# Working through substitutions in a nanobody against ribonuclease HI

Target, bacterial ribonuclease HI: MYQMYSDGGARGNPGRAATGIIIKDQTGKTLYRLSKYLGIATNNQAEYAALIQGLKFLTQKGIKIVACYLDSELVVRQLNGLYRIKDQKIKEKYQQLSLLISKFKKVTFKHIYRENNVEADKLVNQTLDKVDPVRN

Starting nanobody (VHH): EVQLVESGGGLVQTGGSLRLSCTASGSLNSFNVIGWYRQVPGTQYELVAGIYVVIGPTYEDSVKGRFTISRDNAKNTLYLQMNSLKPEDTGMYYCAGLYRGILRWSWGQGTQVTVSS

Predicted complex (target, then binder):
């Protein structure tokens, strides 16, 4: 089973936001690193954007079975149907994600602690560092 | 596995109405989303209307005000009331649900809706 570690974050909430995605094979070997600057978004919008970006990439690679790991317990609970979504932009992303899942045989979402998602978090910060103006 | 079986499709004139039914072999509460999807030949599947556990009822913009999704949990049945039908509504309509937990889609076999001029 392929593994996808994703993170989305913003400096400010909302603020400058980015995605970070690490894709590993079943042995834990890193195969792909993805990131993207999102412009202004909330932390939760960035988390959903990272999932959508990573799952789209996996469909383009023909990967049908994936375990997804992220450090947002709120988002994991929403994805598993345990917690309501009220924000309209998040509803739209959830609907998009739900249809994207149809291209897979199996997708799972599990919460992991931030200290276990360091690689994805690093990609987010690297992306934001590239776009932040240096004024000092 | 919960089986989904559609019925109620057919041929109808523009402006007419149809009511689609989807009977599940188990509880509709097995799904994070249960809804109606359509495919026009040569196109991708698109959501017509769905009931999401975490969002509530949702409709495609082109059917808002004309279609109404509902469910009867005691009968394990999902309905789509389609009013003011247009030729553009022609297509194969599928009942489909996304399972809780594993997040795998279950699809019915489809029912044809044809709207004539």
């Amino acid at each position: 089973m392929y593994q996808m570690y994703s993170d989305g974050g913003a400096r400010g909430n909302p603020g400058r936001a980015a995605t970070g995605i690490i894709i590993k094979d079943q042995t834990g070997k890193t195969l792909y690193r993805l990131s993207k600057y999102l412009g202004i978004a909330t932390n939760n919008q960035a988390e959903y954007a990272a999932l959508i970006q990573g799952l789209k990439f996996l469909t383009q690679k023909g990967i049908k079975i994936v375990a997804c790991y992220l450090d947002s317990e709120l988002v994991v609970r929403q994805l598993n149907g345990l917690y309501r979504i009220k924000d309209q932009k998040i509803k739209e992303k959830y609907q998009q994600l739900s249809l994207l899942i149809s291209k897979f045989k199996k997708v799972t979402f599990k919460h992991i602690y931030r200290e276990n998602n360091v690689e994805a978090d690093k990609l987010v910060n690297q992306t934001l560092d590239k776009v932040d103006p240096v004024r000092n | 596995e919960v089986q989904l079986v559609e019925s109620g499709g057919g041929l109808v004139q523009t402006g007419g109405s149809l009511r689609l039914s989807c009977t599940a072999s188990g509880s509709l509460n097995s799904f994070n989303v249960i809804g109606w999807y359509r495919q026009v030949p040569g196109t991708q599947y698109e959501l017509v209307a769905g009931i999401y556990v975490v969002i509530g009822p949702t409709y495609e913009d082109s059917v808002k005000g004309r279609f109404t999704i509902s469910r009867d949990n005691a009968k394990n049945t999902l309905y789509l009331q389609m009013n003011s039908l247009k030729p553009e509504d022609t297509g194969m309509y599928y009942c489909a649900g996304l399972y809780r937990g594993i997040l795998r889609w279950s699809w019915g076999q489809g029912t044809q809706v044809t709207v004539s001029s």

Residues are numbered sequentially along each chain, without an antibody numbering scheme. All structures, and all judgements of whether binding rose or fell, came from computation rather than measurement.

The site comprised a helix end and loop from target Gln78 to Ile85, a helical face from Lys91 to Ser102, and a loop and strand from Lys105 to Phe109. In the starting model, the binder's CDR2 lay against the first loop and the near end of the helical face, while CDR3 reached the far end and the strand. Binder Asn32 and Arg100 hydrogen-bonded to the backbones of target Leu79 and Gly81, respectively, and framework Tyr37 rested on target Leu99. Each trial was built on, and compared with, the best design so far, called the parent.

## Trial 1: Y52M and I55L

Y52M with I55L was expected to weaken the complex greatly. In the parent's CDR2, Tyr52 lay against target Tyr94 and Gln95, and Ile55 against target Lys91 and Tyr94. The variant could not be placed reliably on the target, so its contacts were unknown. Methionine removed an aromatic ring and leucine moved a branch point, so shape may have mattered here beyond hydrophobicity. The starting design remained the parent.

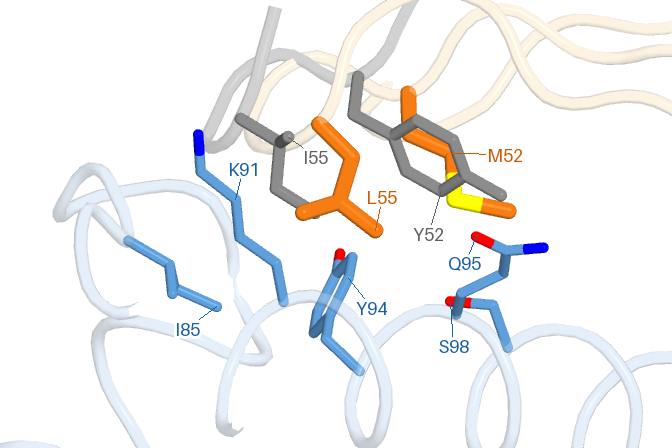
Y52M and I55L near target Lys91, Tyr94 and Gln95, with old side chains in gray, new ones in orange and target residues in blue. In every panel, a dashed line is a polar contact in that particular model; only those that persist from model to model count as bonds in the text.

## Trial 2: V53L and L103I

The variant assessed here carried V53L and L103I, and its predicted binding was far weaker than the parent's. Binder Val53 had only grazed target Gly81, whereas Leu103 in CDR3 sat against target Phe109. No dependable pose emerged. Isoleucine branches closer to the backbone and may have fitted poorly there, but the added bulk at binder position 53 could also have been responsible. Both were dropped.

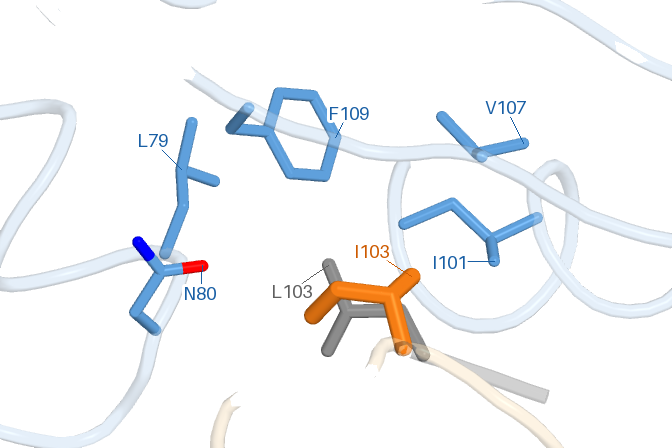
L103I among target Leu79, Ile101, Val107 and Phe109.

## Trial 3: V54D and I55W

The complex bearing V54D and I55W was predicted to be much looser than the parent's, and neither was kept. Binder Val54 had nestled among target Gly81, Tyr83, Arg84, Ile85 and Tyr94, its backbone hydrogen-bonded to that of Ile85. Burying aspartate there would probably cost the charge its water, while tryptophan might crowd target Lys91 and Tyr94. Without a trustworthy model of the variant, both explanations stayed tentative.

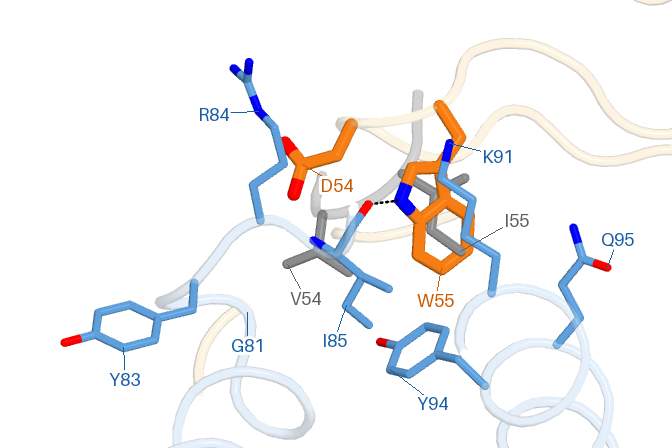
V54D and I55W beside target Tyr83, Arg84, Ile85, Lys91 and Tyr94.

## Trial 4: N32S and Y52H

So, N32S plus Y52H versus the parent: the variant was predicted to bind far more weakly. Asn32 in CDR1 had hydrogen-bonded to the backbone of target Leu79, which a shorter serine might not reach. Histidine offered target Tyr94 and Gln95 a smaller, more polar ring than tyrosine had. The variant's position was too uncertain to check either idea, and the parent stood.

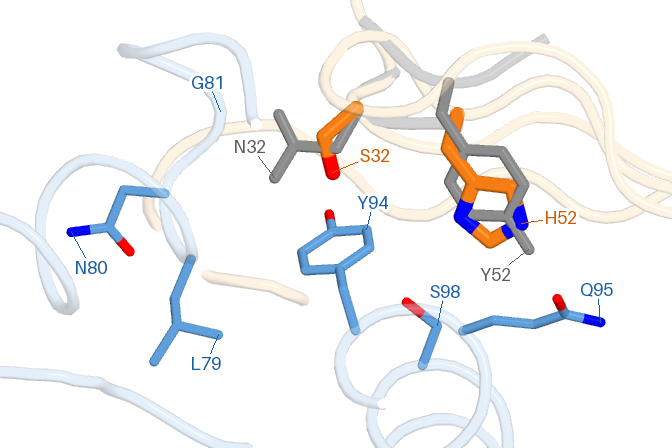
N32S and Y52H with target Leu79, Asn80, Tyr94 and Gln95.

## Trial 5: Y52H and V54W

Y52H and V54W on the binder sent computed binding sharply down. Histidine again replaced the tyrosine lying on the target helix, and tryptophan plausibly overfilled the space Val54 had occupied against the target loop. There was no credible pose, and the pair was discarded. Y52H had now appeared in two losing variants, though never alone.

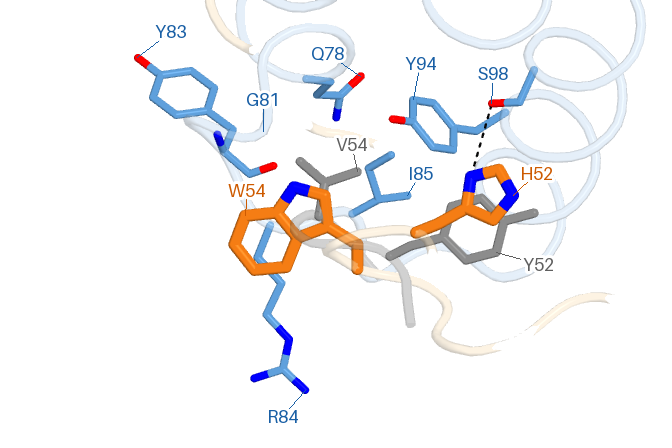
Y52H and V54W near target Gly81, Tyr83, Ile85 and Tyr94.

## Trial 6: L98V and R104Y

The predicted effect of L98V with R104Y was much weaker binding, so the parent stayed. Both CDR3 residues had been marginal: Leu98 brushed target Ser98 and Ile101, and Arg104 brushed target Lys105. The variant had no well-defined placement, and such light contacts did not explain so large a loss.

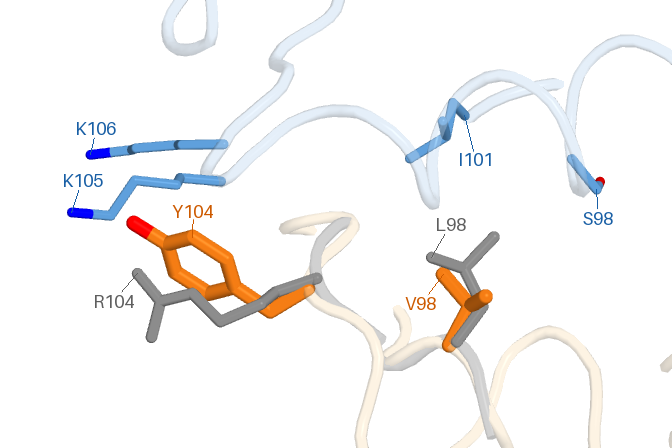
L98V and R104Y, overlaid on the parent's pose, near target Ser98, Ile101, Lys105 and Lys106.

## Trial 7: T58D and L103R

Together, T58D and L103R were expected to destabilize the complex severely. Binder Thr58 had hydrogen-bonded to target Gln95, and binder Leu103 had leaned on target Phe109. Both positions became charged, and no reliable pose was found. Arginine seemed a poor match for the hydrophobic surface around Phe109, although its effect could not be separated from the aspartate's. Neither went forward.

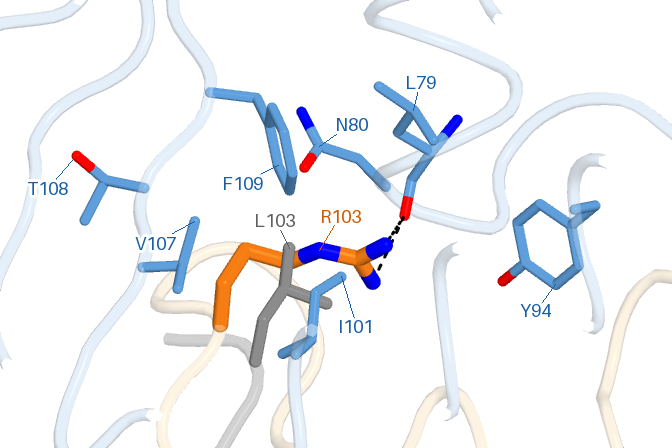
L103R with target Leu79, Ile101, Val107 and Phe109.

## Trial 8: V54W and W105S

For the V54W and W105S variant, modelled binding fell far below the parent's. Binder Trp105 had covered target Ser98, Ile101 and Ser102 and hydrogen-bonded to the Ser98 backbone. Serine presumably gave up most of that surface, while tryptophan at binder position 54 again risked crowding the target loop. The model settled on no convincing arrangement, and the pair was rejected.

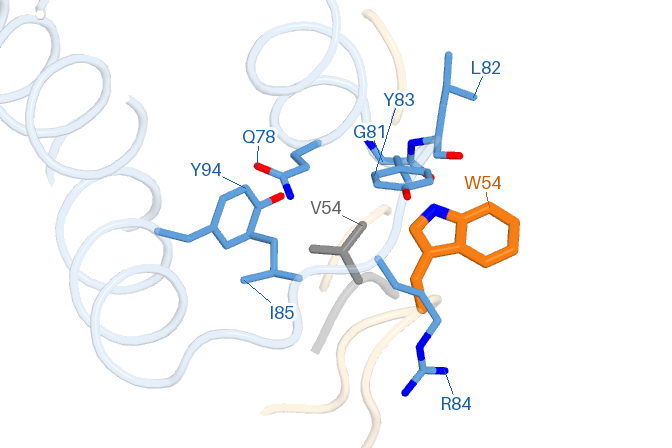
V54W, superimposed on the parent's pose, beside target Gly81, Tyr83, Arg84, Ile85 and Tyr94.

## Trial 9: L98I and G101S

With L98I and G101S, the predicted complex was far looser. Binder Leu98 had only skimmed target Ser98 and Ile101, and binder Gly101 had no persistent contact. The variant could not be positioned with confidence, so contacts offered no explanation. Glycine may have allowed a CDR3 conformation that serine disfavored. The starting design was still the parent.

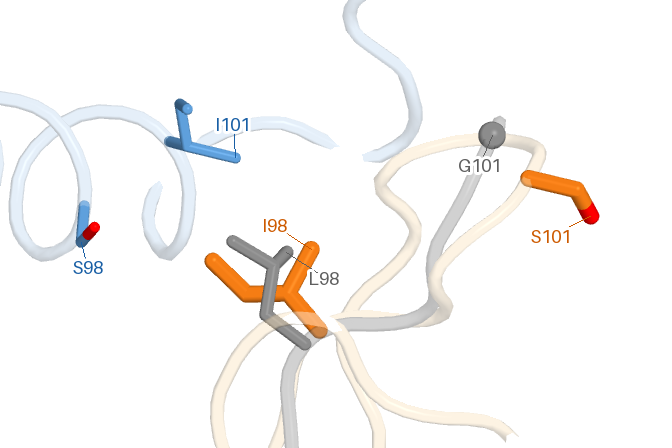
L98I and G101S shown with target Ser98 and Ile101.

## Trial 10: T58V, L103M and R104S

Set against the parent, the variant with T58V, L103M and R104S was predicted to bind more tightly. Where binder Leu103 had rested on target Phe109, Met103 also reached Leu79, Ile101 and Val107, suggesting that a flexible, unbranched chain suited this hydrophobic patch. Binder Val58 traded threonine's hydrogen bond to target Gln95 for packing against it, and binder Ser104, like the arginine, hardly met target Lys105.

Methionine offered the most visible explanation, but nothing isolated it. All three substitutions entered the new parent.

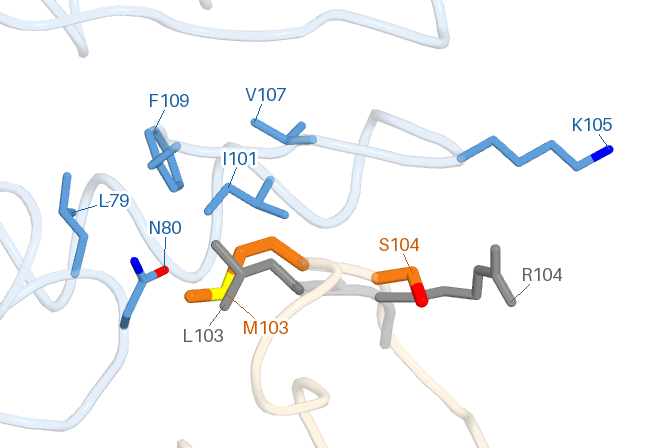
L103M and R104S near target Leu79, Ile101, Lys105, Val107 and Phe109.

## Trial 11: S104K and W105Y

S104K and W105Y on the binder sent computed binding sharply up. In this parent, Trp105 lay on target Ile101 and Ser102 and hydrogen-bonded to the Ser98 backbone. Tyr105 kept those interactions and also packed against Ser98, as tryptophan had in the starting design. Binder Lys104 stayed at the fringe of target Lys105.

The smaller aromatic ring may have seated better on the helix, though the modest contact changes did not account for the size of the gain. Both were carried forward.

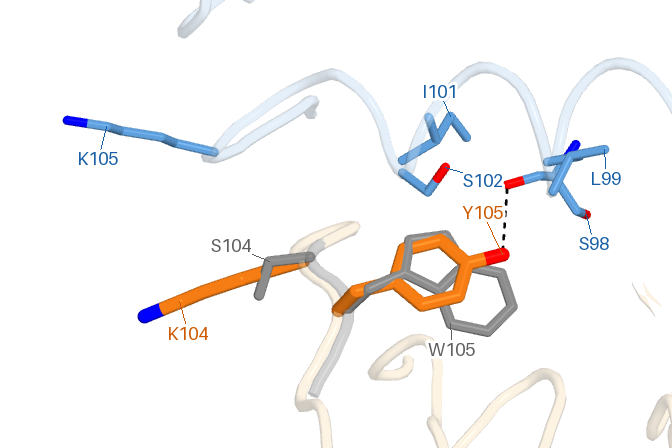
S104K and W105Y beside target Ser98, Ile101, Ser102 and Lys105.

## Trial 12: P57N and I102V

The predicted effect of P57N with I102V was stronger binding. Neither proline nor asparagine at binder position 57 held a lasting target contact, and binder Val102 lay against target Lys106 just as isoleucine had. These contacts left the gain unexplained, although replacing proline might have relaxed the CDR2 backbone. This variant became the parent.

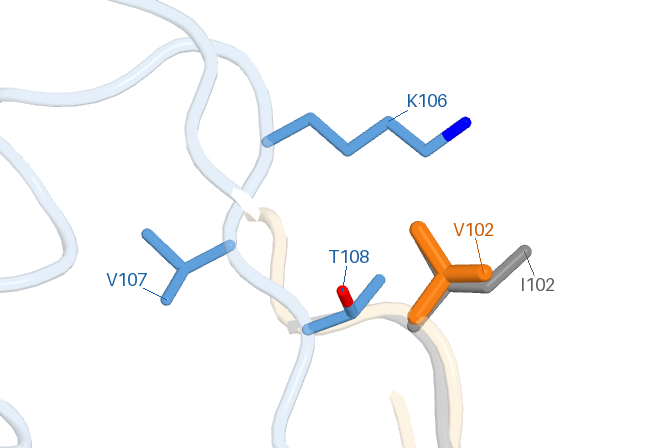
I102V alongside target Lys106, Val107 and Thr108.

## Trial 13: N32F and I55T

N32F with I55T was expected to weaken the complex substantially, and the parent was retained. Phenylalanine's side chain could not replace binder Asn32's hydrogen bond to target Leu79, and threonine offered target Lys91 and Tyr94 less hydrophobic surface than isoleucine. Either could have contributed, but the variant's pose was too uncertain to read.

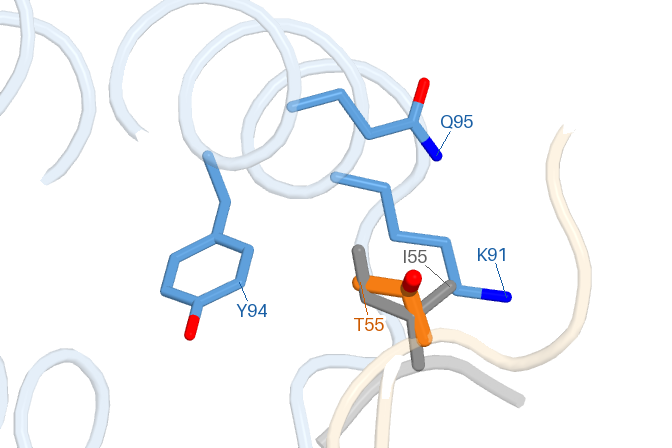
I55T near target Lys91, Tyr94 and Gln95.

## Trial 14: L98A and G101S

This variant combined L98A and G101S, and its predicted binding was much weaker than the parent's. By now binder Leu98 packed against target Ser98 and Ile101, while binder Gly101 lightly touched target Asn80 and Val107. Neither replacement maintained a contact.

Other binder residues shifted too: Tyr105 lost its packing on target Ser98, Tyr52 exchanged target Gln95 for Ser98, and Ile55 gained target Ile85. Leucine may have helped seat CDR3, though losing glycine could also have reshaped that loop. Both substitutions were dropped.

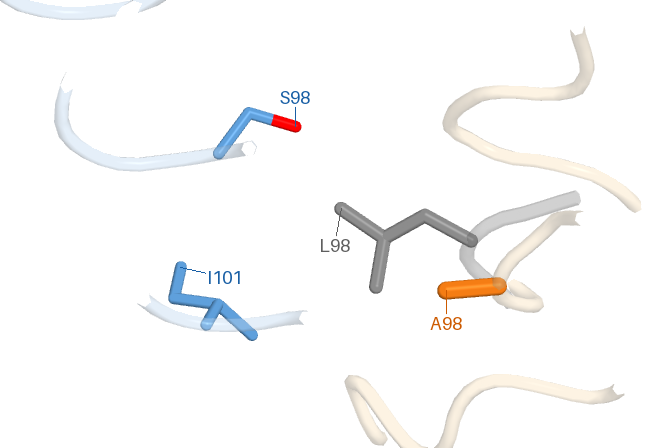
L98A opposite target Ser98 and Ile101.

## Trial 15: K104D and Y105N

The complex with K104D and Y105N was expected to be far looser than the parent's. Binder Asp104 packed against target Lys106, where lysine had only brushed target Lys105 and Lys106, and binder Ile55 gained target Ile85 and Gln95. However, binder Asn105 lost tyrosine's packing on target Ser98, Ile101 and Ser102, and hydrogen-bonded to the backbones of target Ser102 and Phe104 instead of Ser98. New polar contacts and a seemingly favorable charge pairing apparently could not replace the ring. The parent was kept.

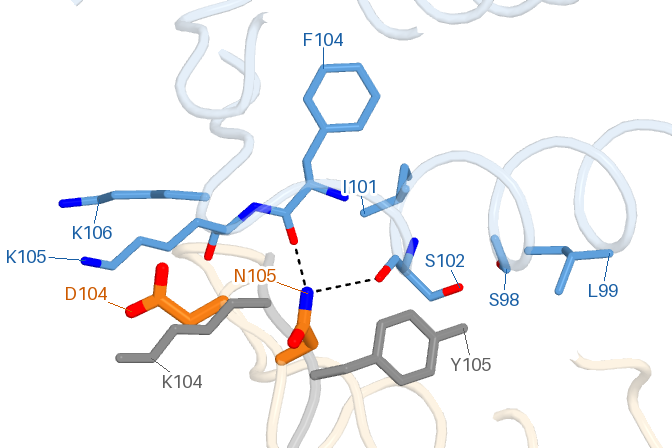
K104D and Y105N with target Ser98, Ile101, Ser102, Phe104 and Lys106.

## The resulting design and what the target favors

The best design came from trial 12 and carried P57N, T58V, I102V, L103M, R104K and W105Y relative to the start. It was predicted to bind far better than the starting nanobody, with a confidently modelled interface.

Its sequence: EVQLVESGGGLVQTGGSLRLSCTASGSLNSFNVIGWYRQVPGTQYELVAGIYVVIGNVYEDSVKGRFTISRDNAKNTLYLQMNSLKPEDTGMYYCAGLYRGVMKYSWGQGTQVTVSS

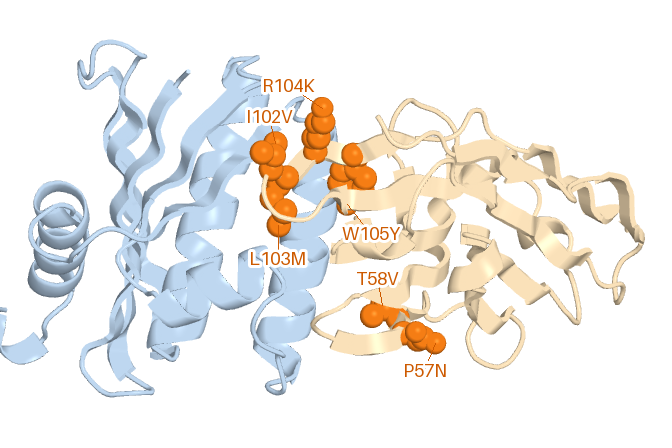
The final complex, with the target in pale blue, the binder in pale orange and side chains that differ from the start as orange spheres.

In CDR3, the predictions favored a flexible hydrophobic residue at 103 and an aromatic one at 105. Met103 covered target Leu79, Ile101, Val107 and Phe109, and in the final model its backbone hydrogen-bonded to that of Val107. Tyr105 combined helix packing with a hydrogen bond to the target Ser98 backbone. Binder Leu98 and Val102 added nonpolar contacts, while Lys104 remained peripheral.

Elsewhere on the binder, they favored keeping compact Val54 against the target loop, aromatic Tyr52 and aliphatic Ile55 around target Tyr94, and Asn32 as a hydrogen-bond partner for target Leu79. Val58 rested on target Gln95, and Tyr37, never varied, on target Leu99.

Because substitutions always came in groups, the warnings for individual positions are inferences. The predictions disfavored variants with charge or great bulk at binder position 54, arginine or isoleucine at 103, small polar residues at 105, or replacements of Asn32, Tyr52, Ile55, Leu98 or Gly101, even conservative ones.